Reading a minibinder interface on a TubC docking domain

The binder covers a face of beta strands and the loops beside it on the TubC N-terminal docking domain-containing protein from Halobacillus. This surface mixes hydrophobic and aromatic side chains with acidic and basic ones. The binder is a helical miniprotein of 70 residues that meets it mainly through an N-terminal loop and its first two helices. All structures and outcomes here are computed estimates of the interface, with no experiment behind them.

Target sequence: MSAGEIIRLVENEGCSLEAMNGRLKITQGERLDPSLVEWVKKNKAEIVAVLNRDKEAQGIGFLVGLYGSIYMQSLGKRSHVYLEDMSEWWELRRETYTETASYSKILAKGTFPDVLQRASSYFNYIKGVSA

Starting binder sequence: EERMSPAEQVASARRILRVLRGLPPDERREFVSEFRGVFGAGFDPDAFIARADLSEEDAEAFLRRAVARQ

Folding the sequences together gives this model.
């Protein structure tokens, strides 16, 4: 069971997880089944990593997708930018939907920090051109 | 940019659905509403979200057709 799946199971029980200074807190954790609490404890480092990654993506405007495996930001109603976990690398991809067809372009591949930086640069460039 | 092949249209629909599935329920309506211009005037965000909760396969098929511009 992945860290993202554990986070989702906790949230499905009406609880939440918060990472702060490398520590992990379960809000309303007394409501959780003891076996799920043990899974959280066993996977603390990986859960903290996913929660921090989600925060980083959110910090530049991304929505958090299922299990923190994909993030998306809309560039208006016709384009989406995705950060996607491809297992061995992360992809930054733009998809554009016109009246007649849909288009895709891979903007970057690499580690999460590298592709996130490329996304940040891309968004700053677009803001400058559109201004 | 390259025009999406049929396989890429499927992958695109799956990406949209993975984003939707990750959102808290109270954020899903806003997200789905952004697609109103893509899906046309008859699209009802609330009906789509309710259907997606009942059948993820049907929700994926709907998104695939929208991405394909059928």

At the start, binder residues 1 to 4 run along the target strand carrying S102 and S104. On helix 1, binder R15 and R18 face target E84, and on helix 2, binder F31 rests against target L63 and M72. Each mutant is made from the running best, initially this design. Edits are always in the binder, and target residues are marked as such.

The first mutant, I16L/R21H/L23M, has lower predicted affinity. L16 settles against target H80, and H21 keeps the arginine's contacts with target R8 and L66, but M23 only grazes target L63, where leucine packed. The unedited binder R15 also loses its salt bridge to target E84. These losses may outweigh the new packing, and the starting design stays.

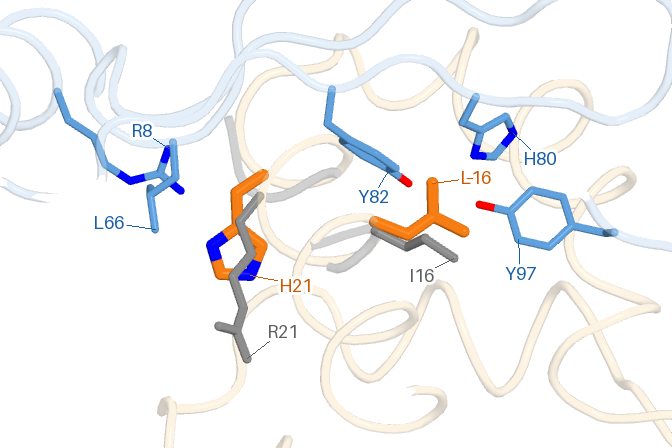
R21H and I16L near target R8, L66, H80 and Y82, with old side chains gray, new ones orange and target residues blue. Dashes in these pictures mark polar contacts in a single prediction; the description keeps to bonds found in a majority of the models.

E1I/R3Q/M4H/V67Y is expected to hurt. Isoleucine cannot reproduce the salt bridge from E1 to target R94, and Q3 gives up most of the packing on target A101 and Y103. H4 hydrogen bonds to target S102 but covers less of the surface than methionine, while Y67 loses the backbone bond to that serine. The N-terminal loop seems to hold the strand less completely.

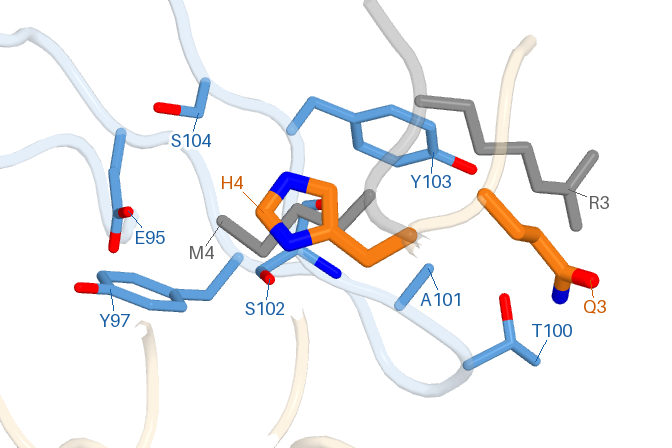
M4H and R3Q beside target E95, A101, S102 and Y103.

With R18I/R21Y/E34M, predicted affinity is much lower. The mutant cannot be placed reliably on the target, so only the old contacts offer clues. R18 had a salt bridge to target E84 and hydrogen bonds to target S69, which an isoleucine side chain cannot supply. That is a plausible cause, though R21, which lay against target L66, changes too.

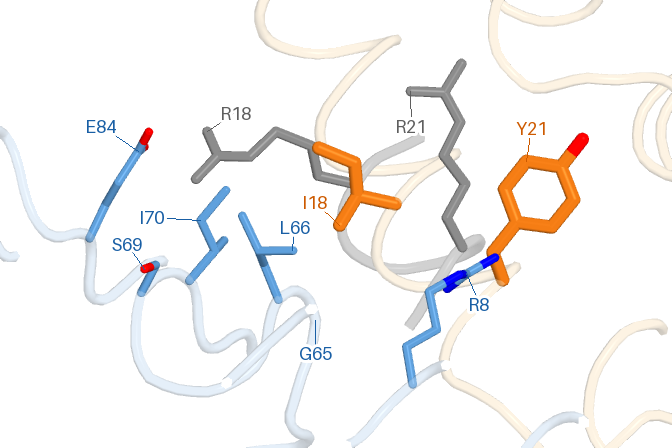
R18I and R21Y with target R8, L66, S69 and E84.

R15E/I16L/L23E is expected to hurt badly, and its binding mode is uncertain. R15 paired with target E84 and E95, so a glutamate there would face like charges. L23E also puts a charge where leucine touched hydrophobic target L63. Either mismatch could be costly.

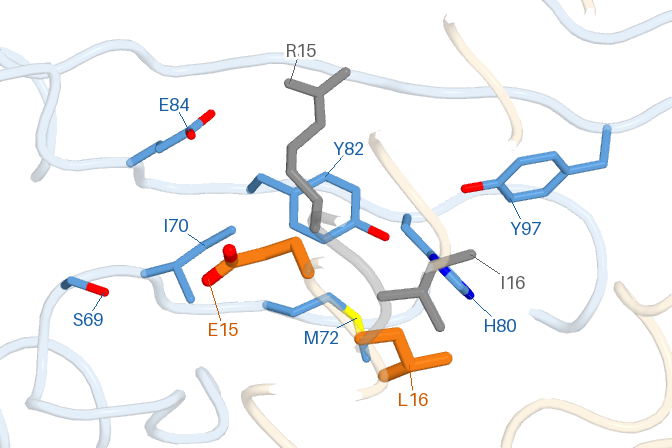
R15E and I16L, overlaid on the earlier design's pose, near target I70, H80, Y82 and E84.

Predicted affinity is also far lower for R15L/R18E/G22E/R28H, which yields no trustworthy complex. Replacing R28 could relieve repulsion from target R8, but the arginines that paired with target E84 are both gone, and one becomes acidic. The loss of charge matching probably dominates.

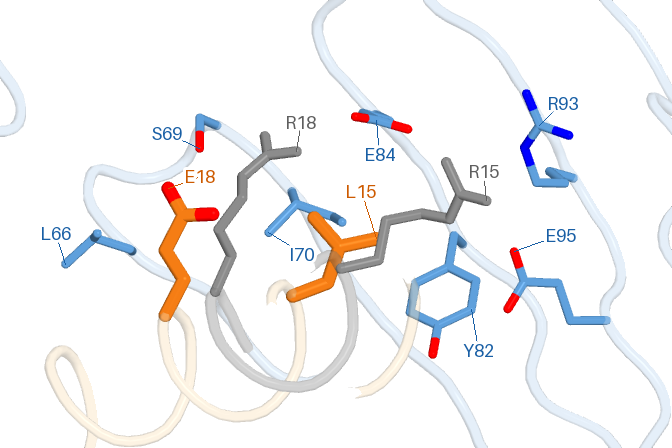
R15L and R18E, overlaid on the earlier design's pose, near target S69, E84, R93 and E95.

R15K/L23Y/F35L gives much lower predicted affinity. Lysine keeps the salt bridge to target E84 but loses the one to target E95 and the packing on target I70 and Y82. Binder R18 also lets go of target S69 and I70. Y23 adds a hydrogen bond to the backbone of target V64, and position 35 moves from target H80 to Y97. Charge alone may be insufficient at position 15: arginine's broad, flat end can bridge partners in a way that lysine's amine cannot.

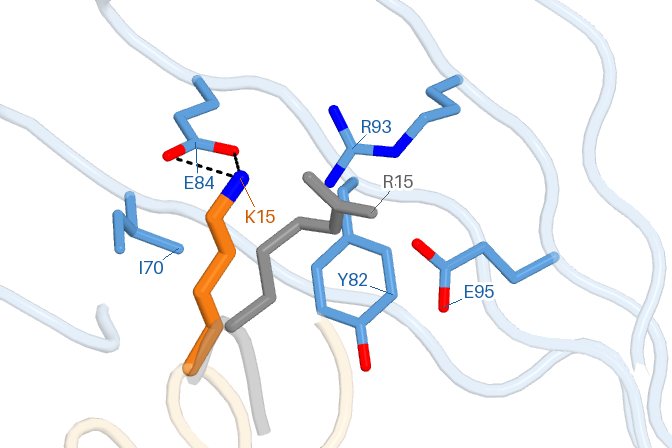
R15K among target I70, Y82, E84, R93 and E95.

The next mutant, M4L/G22Q/R69N, is expected to hurt considerably. L4 keeps the backbone bond to target S102 but no longer reaches target E95 or S104. Q22 gains a hydrogen bond to target Y67, while binder R18 loses its bonds to the backbone of target L66 and S69. A side chain in place of glycine may push helix 1 off this loop. Binder position 69 has no stable contact in either form.

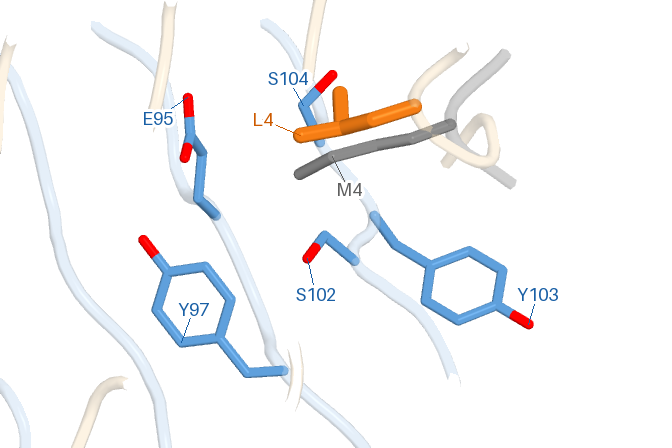
M4L beside target E95, S102, Y103 and S104.

For E1W/R3G/R15Y/L23R, predicted affinity is far lower, and the new contacts cannot be read with confidence. The edits remove the charges that paired E1 with target R94 and R15 with target E84 and E95. They also delete a side chain that lay on target Y103 and put a charge by target L63. No single cause can be picked out.

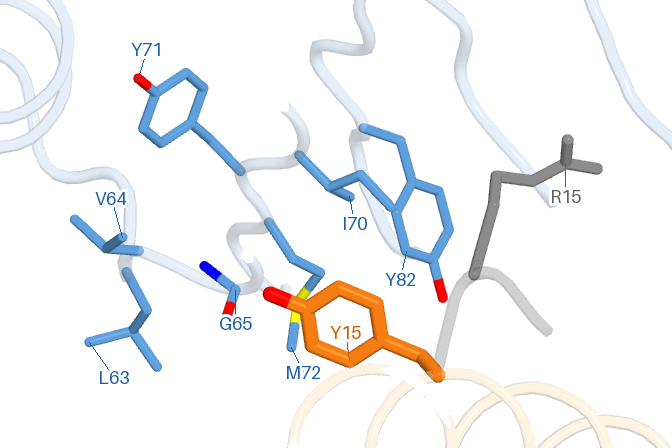
R15Y with target L63, I70, M72 and Y82.

R3M/R15Y/R69S is expected to hurt severely, again leaving the binder's placement unresolved. R69 had no lasting contact to lose, while R3 leaned on target A101 and Y103. The edit shared with the previous mutant is R15Y, which suggests that an aromatic ring is a poor substitute for a cation beside the target's glutamates.

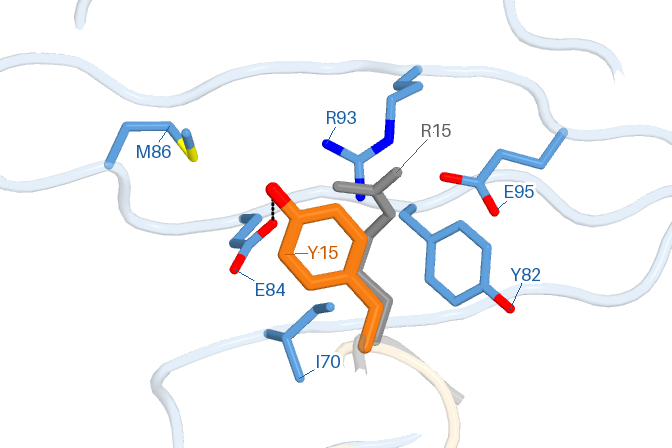
R15Y near target I70, Y82, E84, R93 and E95.

I16V/R21D/G22H has much lower predicted affinity and no dependable bound structure. I16 and G22 only brushed the target, whereas R21 lay along target L66. Aspartate may be too short and polar to replace that packing, and histidine may crowd the target loop around V64 and G65. The starting design remains the running best.

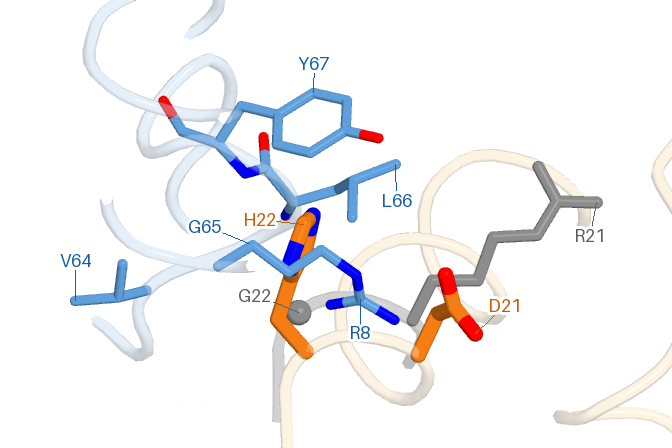
G22H and R21D, overlaid on the earlier design's pose, near target R8, V64, G65 and L66.

F35Q/G37E/V38A is expected to help. Where F35 packed against target H80, glutamine forms a hydrogen bond to it. A38 now sits on target Y97, and the unedited binder F39 comes against target H80 and Y97. E37 only skims target K77 and R78, though its charge suits them. Binder R15 loses packing on target E84, as does V19 on target Y82. Less bulk at positions 35 and 38 may let helix 2 seat more closely, but no edit is tested alone. All three are carried into the new running best.

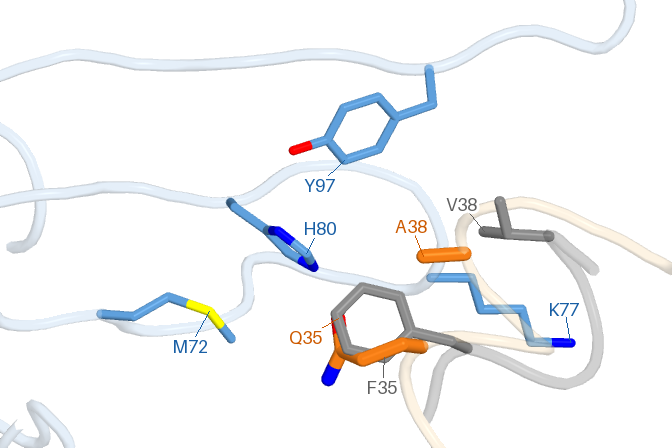
V38A and F35Q with target M72, K77, H80 and Y97.

On this background, E1M/M4E/R18E/L23I makes predicted affinity far lower. No reliable arrangement emerges, but the old contacts suggest charge conflicts. M4 lay against target E95 and R18 paired with target E84, so each new glutamate would meet another acid. M1 also cannot form the salt bridge to target R94.

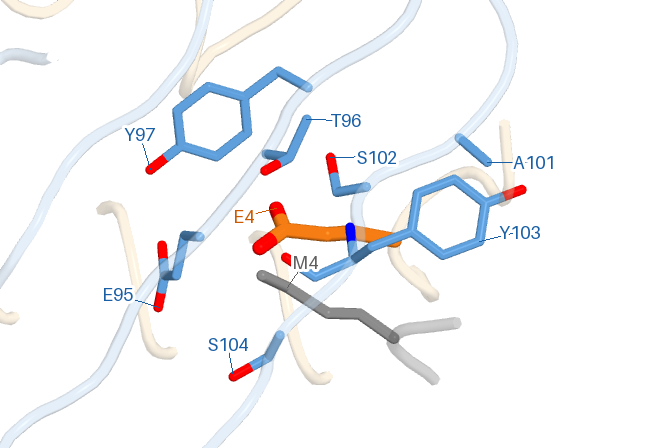
M4E, overlaid on the earlier design's pose, near target E95, S102, Y103 and S104.

E34F/Q35A/F39L is expected to hurt. Alanine loses the hydrogen bond to target H80, and L39 no longer holds against target H80 and Y97. F34 makes only a glancing contact with the histidine. A salt bridge appears between binder D53 and target R8, but apparently does not compensate. The result fits the idea that Q35 and F39 together help anchor helix 2.

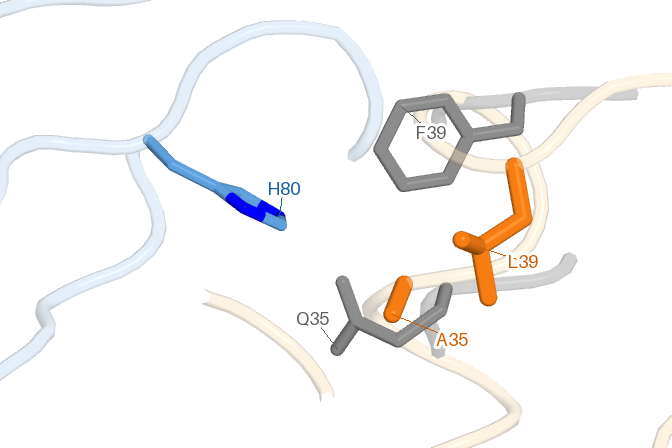
F39L and Q35A beside target H80, with the old binder overlaid on the new pose.

With E2L/R3L/R21L/F39H, predicted affinity is much lower. The backbone bonds from position 2 to target S104 and from position 21 to target R8 survive. L3 keeps target Y103 but loses A101, and H39 keeps target Y97 but loses H80, which binder I16 now touches. These modest changes do not readily explain so large a drop.

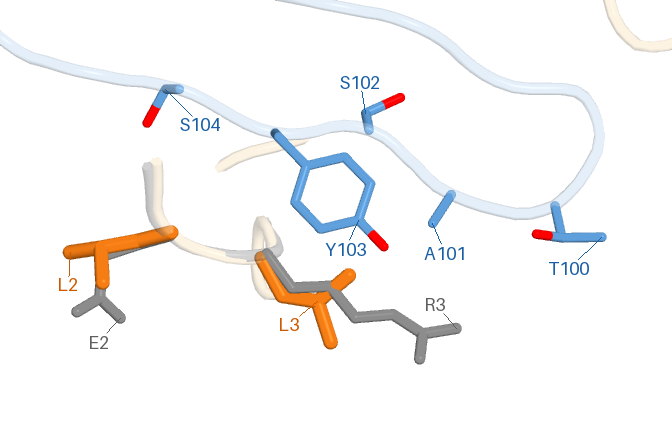
R3L and E2L along target A101, S102, Y103 and S104.

E2D/R3M/I16L/F31E is expected to hurt greatly. D2 and M3 preserve their predecessors' contacts, and L16 gains packing on target M72. E31 still lies against target L63 and M72, but it presents a carboxylate where there was an aromatic ring. The likely cost is stripping water from a charge that has no partner. A contact can persist even when its chemistry has become unsuitable.

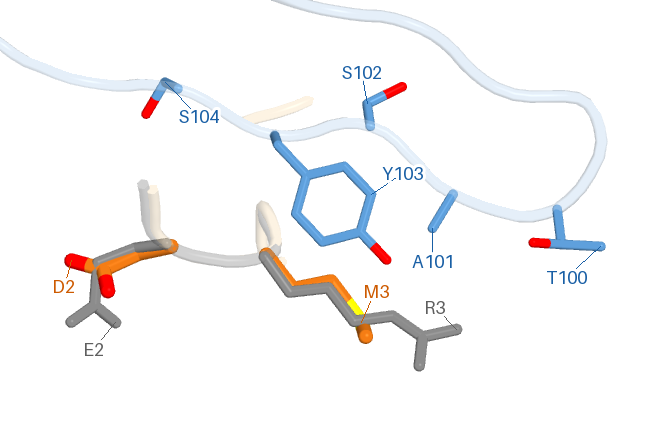
R3M and E2D along target A101, S102, Y103 and S104.

Predicted affinity for E1A/L23E/E37D is far lower, with no credible docked position. Alanine removes the side chain that engaged target R94, Y103 and K105, and D37 shortens a residue at the rim. L23E again introduces an acid near the hydrophobic patch at target L63, which may disturb the interface or the binder's own fold.

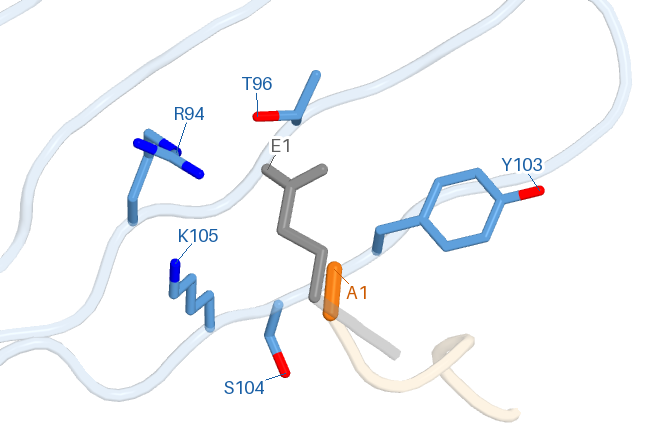
E1A near target R94, T96, Y103 and K105.

R15K/I16M/E37D/A38V is expected to hurt substantially. M16 gains packing on target H80, and V38 reaches target R78 and H80 as well as Y97, so added contact is no guarantee of improvement. K15 retains target I70, Y82 and E84 but lacks the salt bridge to target E95. Both lysine mutants share that loss, which points to its importance without proving it.

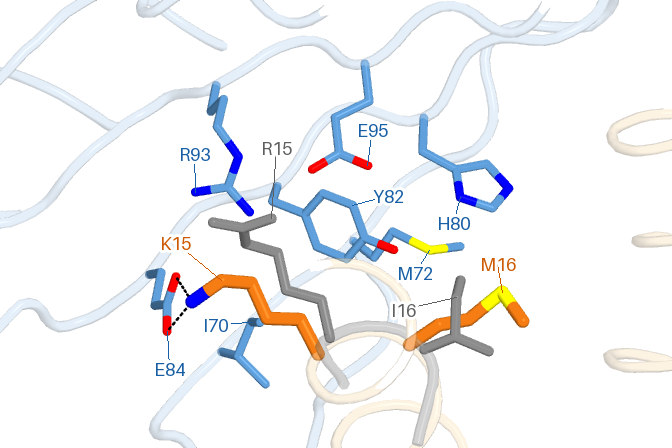
R15K and I16M among target I70, H80, Y82, E84 and E95.

E1N/Q9R/A13L/E56D has higher predicted affinity. N1 replaces the salt bridge to target R94 with a hydrogen bond and stays on target Y103, giving up target T96 and K105. R9 only grazes target S102, and neither L13 nor D56 has a persistent contact. Binder V19 gains packing on target I70, while R18 loses that packing and its hydrogen bond to target S69. The contacts do not explain the gain, which might come from within the binder. All four edits pass into the running best.

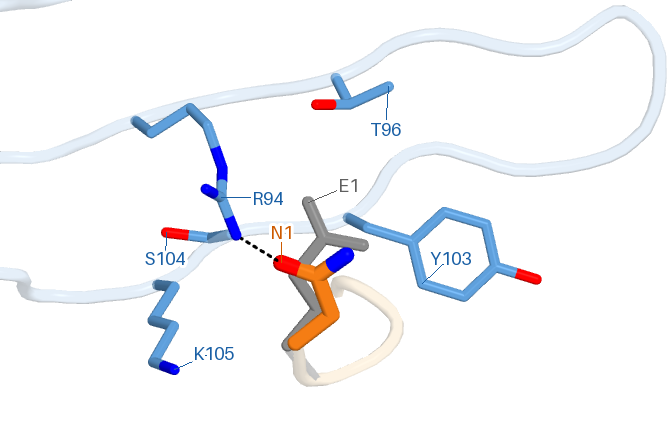
E1N near target R94, T96, Y103 and K105.

E2R/R15A/R18K/R21P is expected to hurt heavily. A15 is too short to engage the target's glutamates, and K18 keeps its backbone bond to target L66 but loses the salt bridge to target E84. Proline, which tends to disrupt helices, loses the backbone bond to target R8, while R2 retains the one to target S104. Binder F31 also comes off target L63. The loss of helix 1's salt bridges is a likely contributor, and none of these edits is kept.

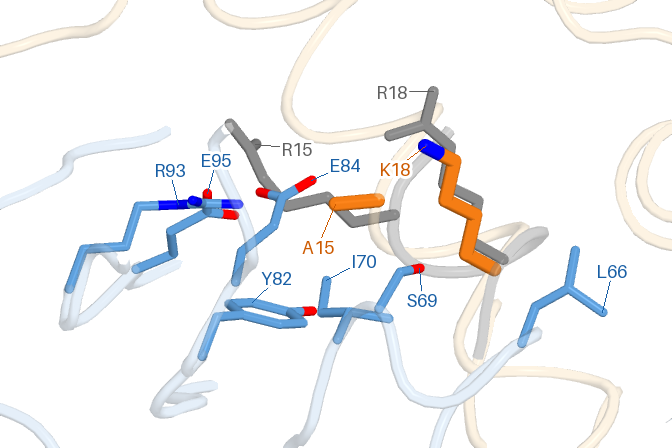
R15A and R18K with target L66, I70, E84, R93 and E95.

The best design overall therefore combines F35Q/G37E/V38A with E1N/Q9R/A13L/E56D. Its predicted affinity is much higher than that of the start, and its interface is modelled with confidence.

Final binder sequence: NERMSPAERVASLRRILRVLRGLPPDERREFVSEQREAFGAGFDPDAFIARADLSDEDAEAFLRRAVARQ

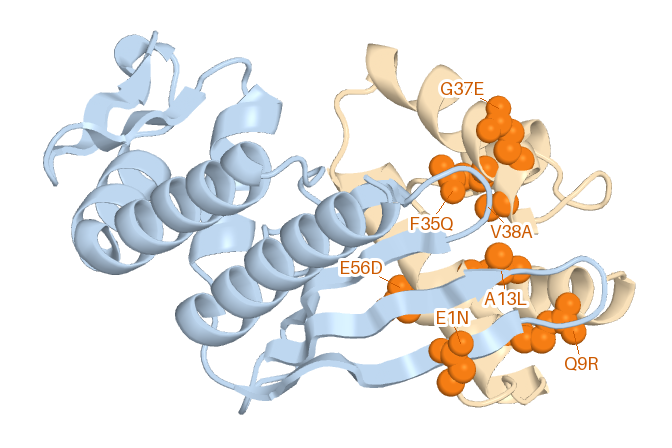
The whole final complex, with the target pale blue, the binder pale orange and side chains that differ from the start as orange spheres.

Because every mutant carries several edits, preferences at single positions are inferences. The predictions most consistently favor arginine at binder positions 15 and 18, with R15 spanning target E84 and E95 and R18 joining it at target E84. Beside them, they favor hydrophobic side chains, V19 and F31, over the patch formed by target L63, I70 and M72.

At the N-terminus, the favored designs pair the backbone of positions 2 and 4 with target S104 and S102, pack R3 and M4 along the strand, and offer target R94 a polar partner at position 1. On helix 2, they combine a hydrogen-bonding glutamine at 35, a small residue at 38 and phenylalanine at 39 against target H80 and Y97.

The predictions disfavor acids at binder positions 4, 15 and 18, which face the target's glutamates, and charges at 23 and 31, near its hydrophobic patch. They also suggest keeping R21 and G22 beside the target loop, and they give no support to treating lysine as a substitute for arginine at 15 or 18.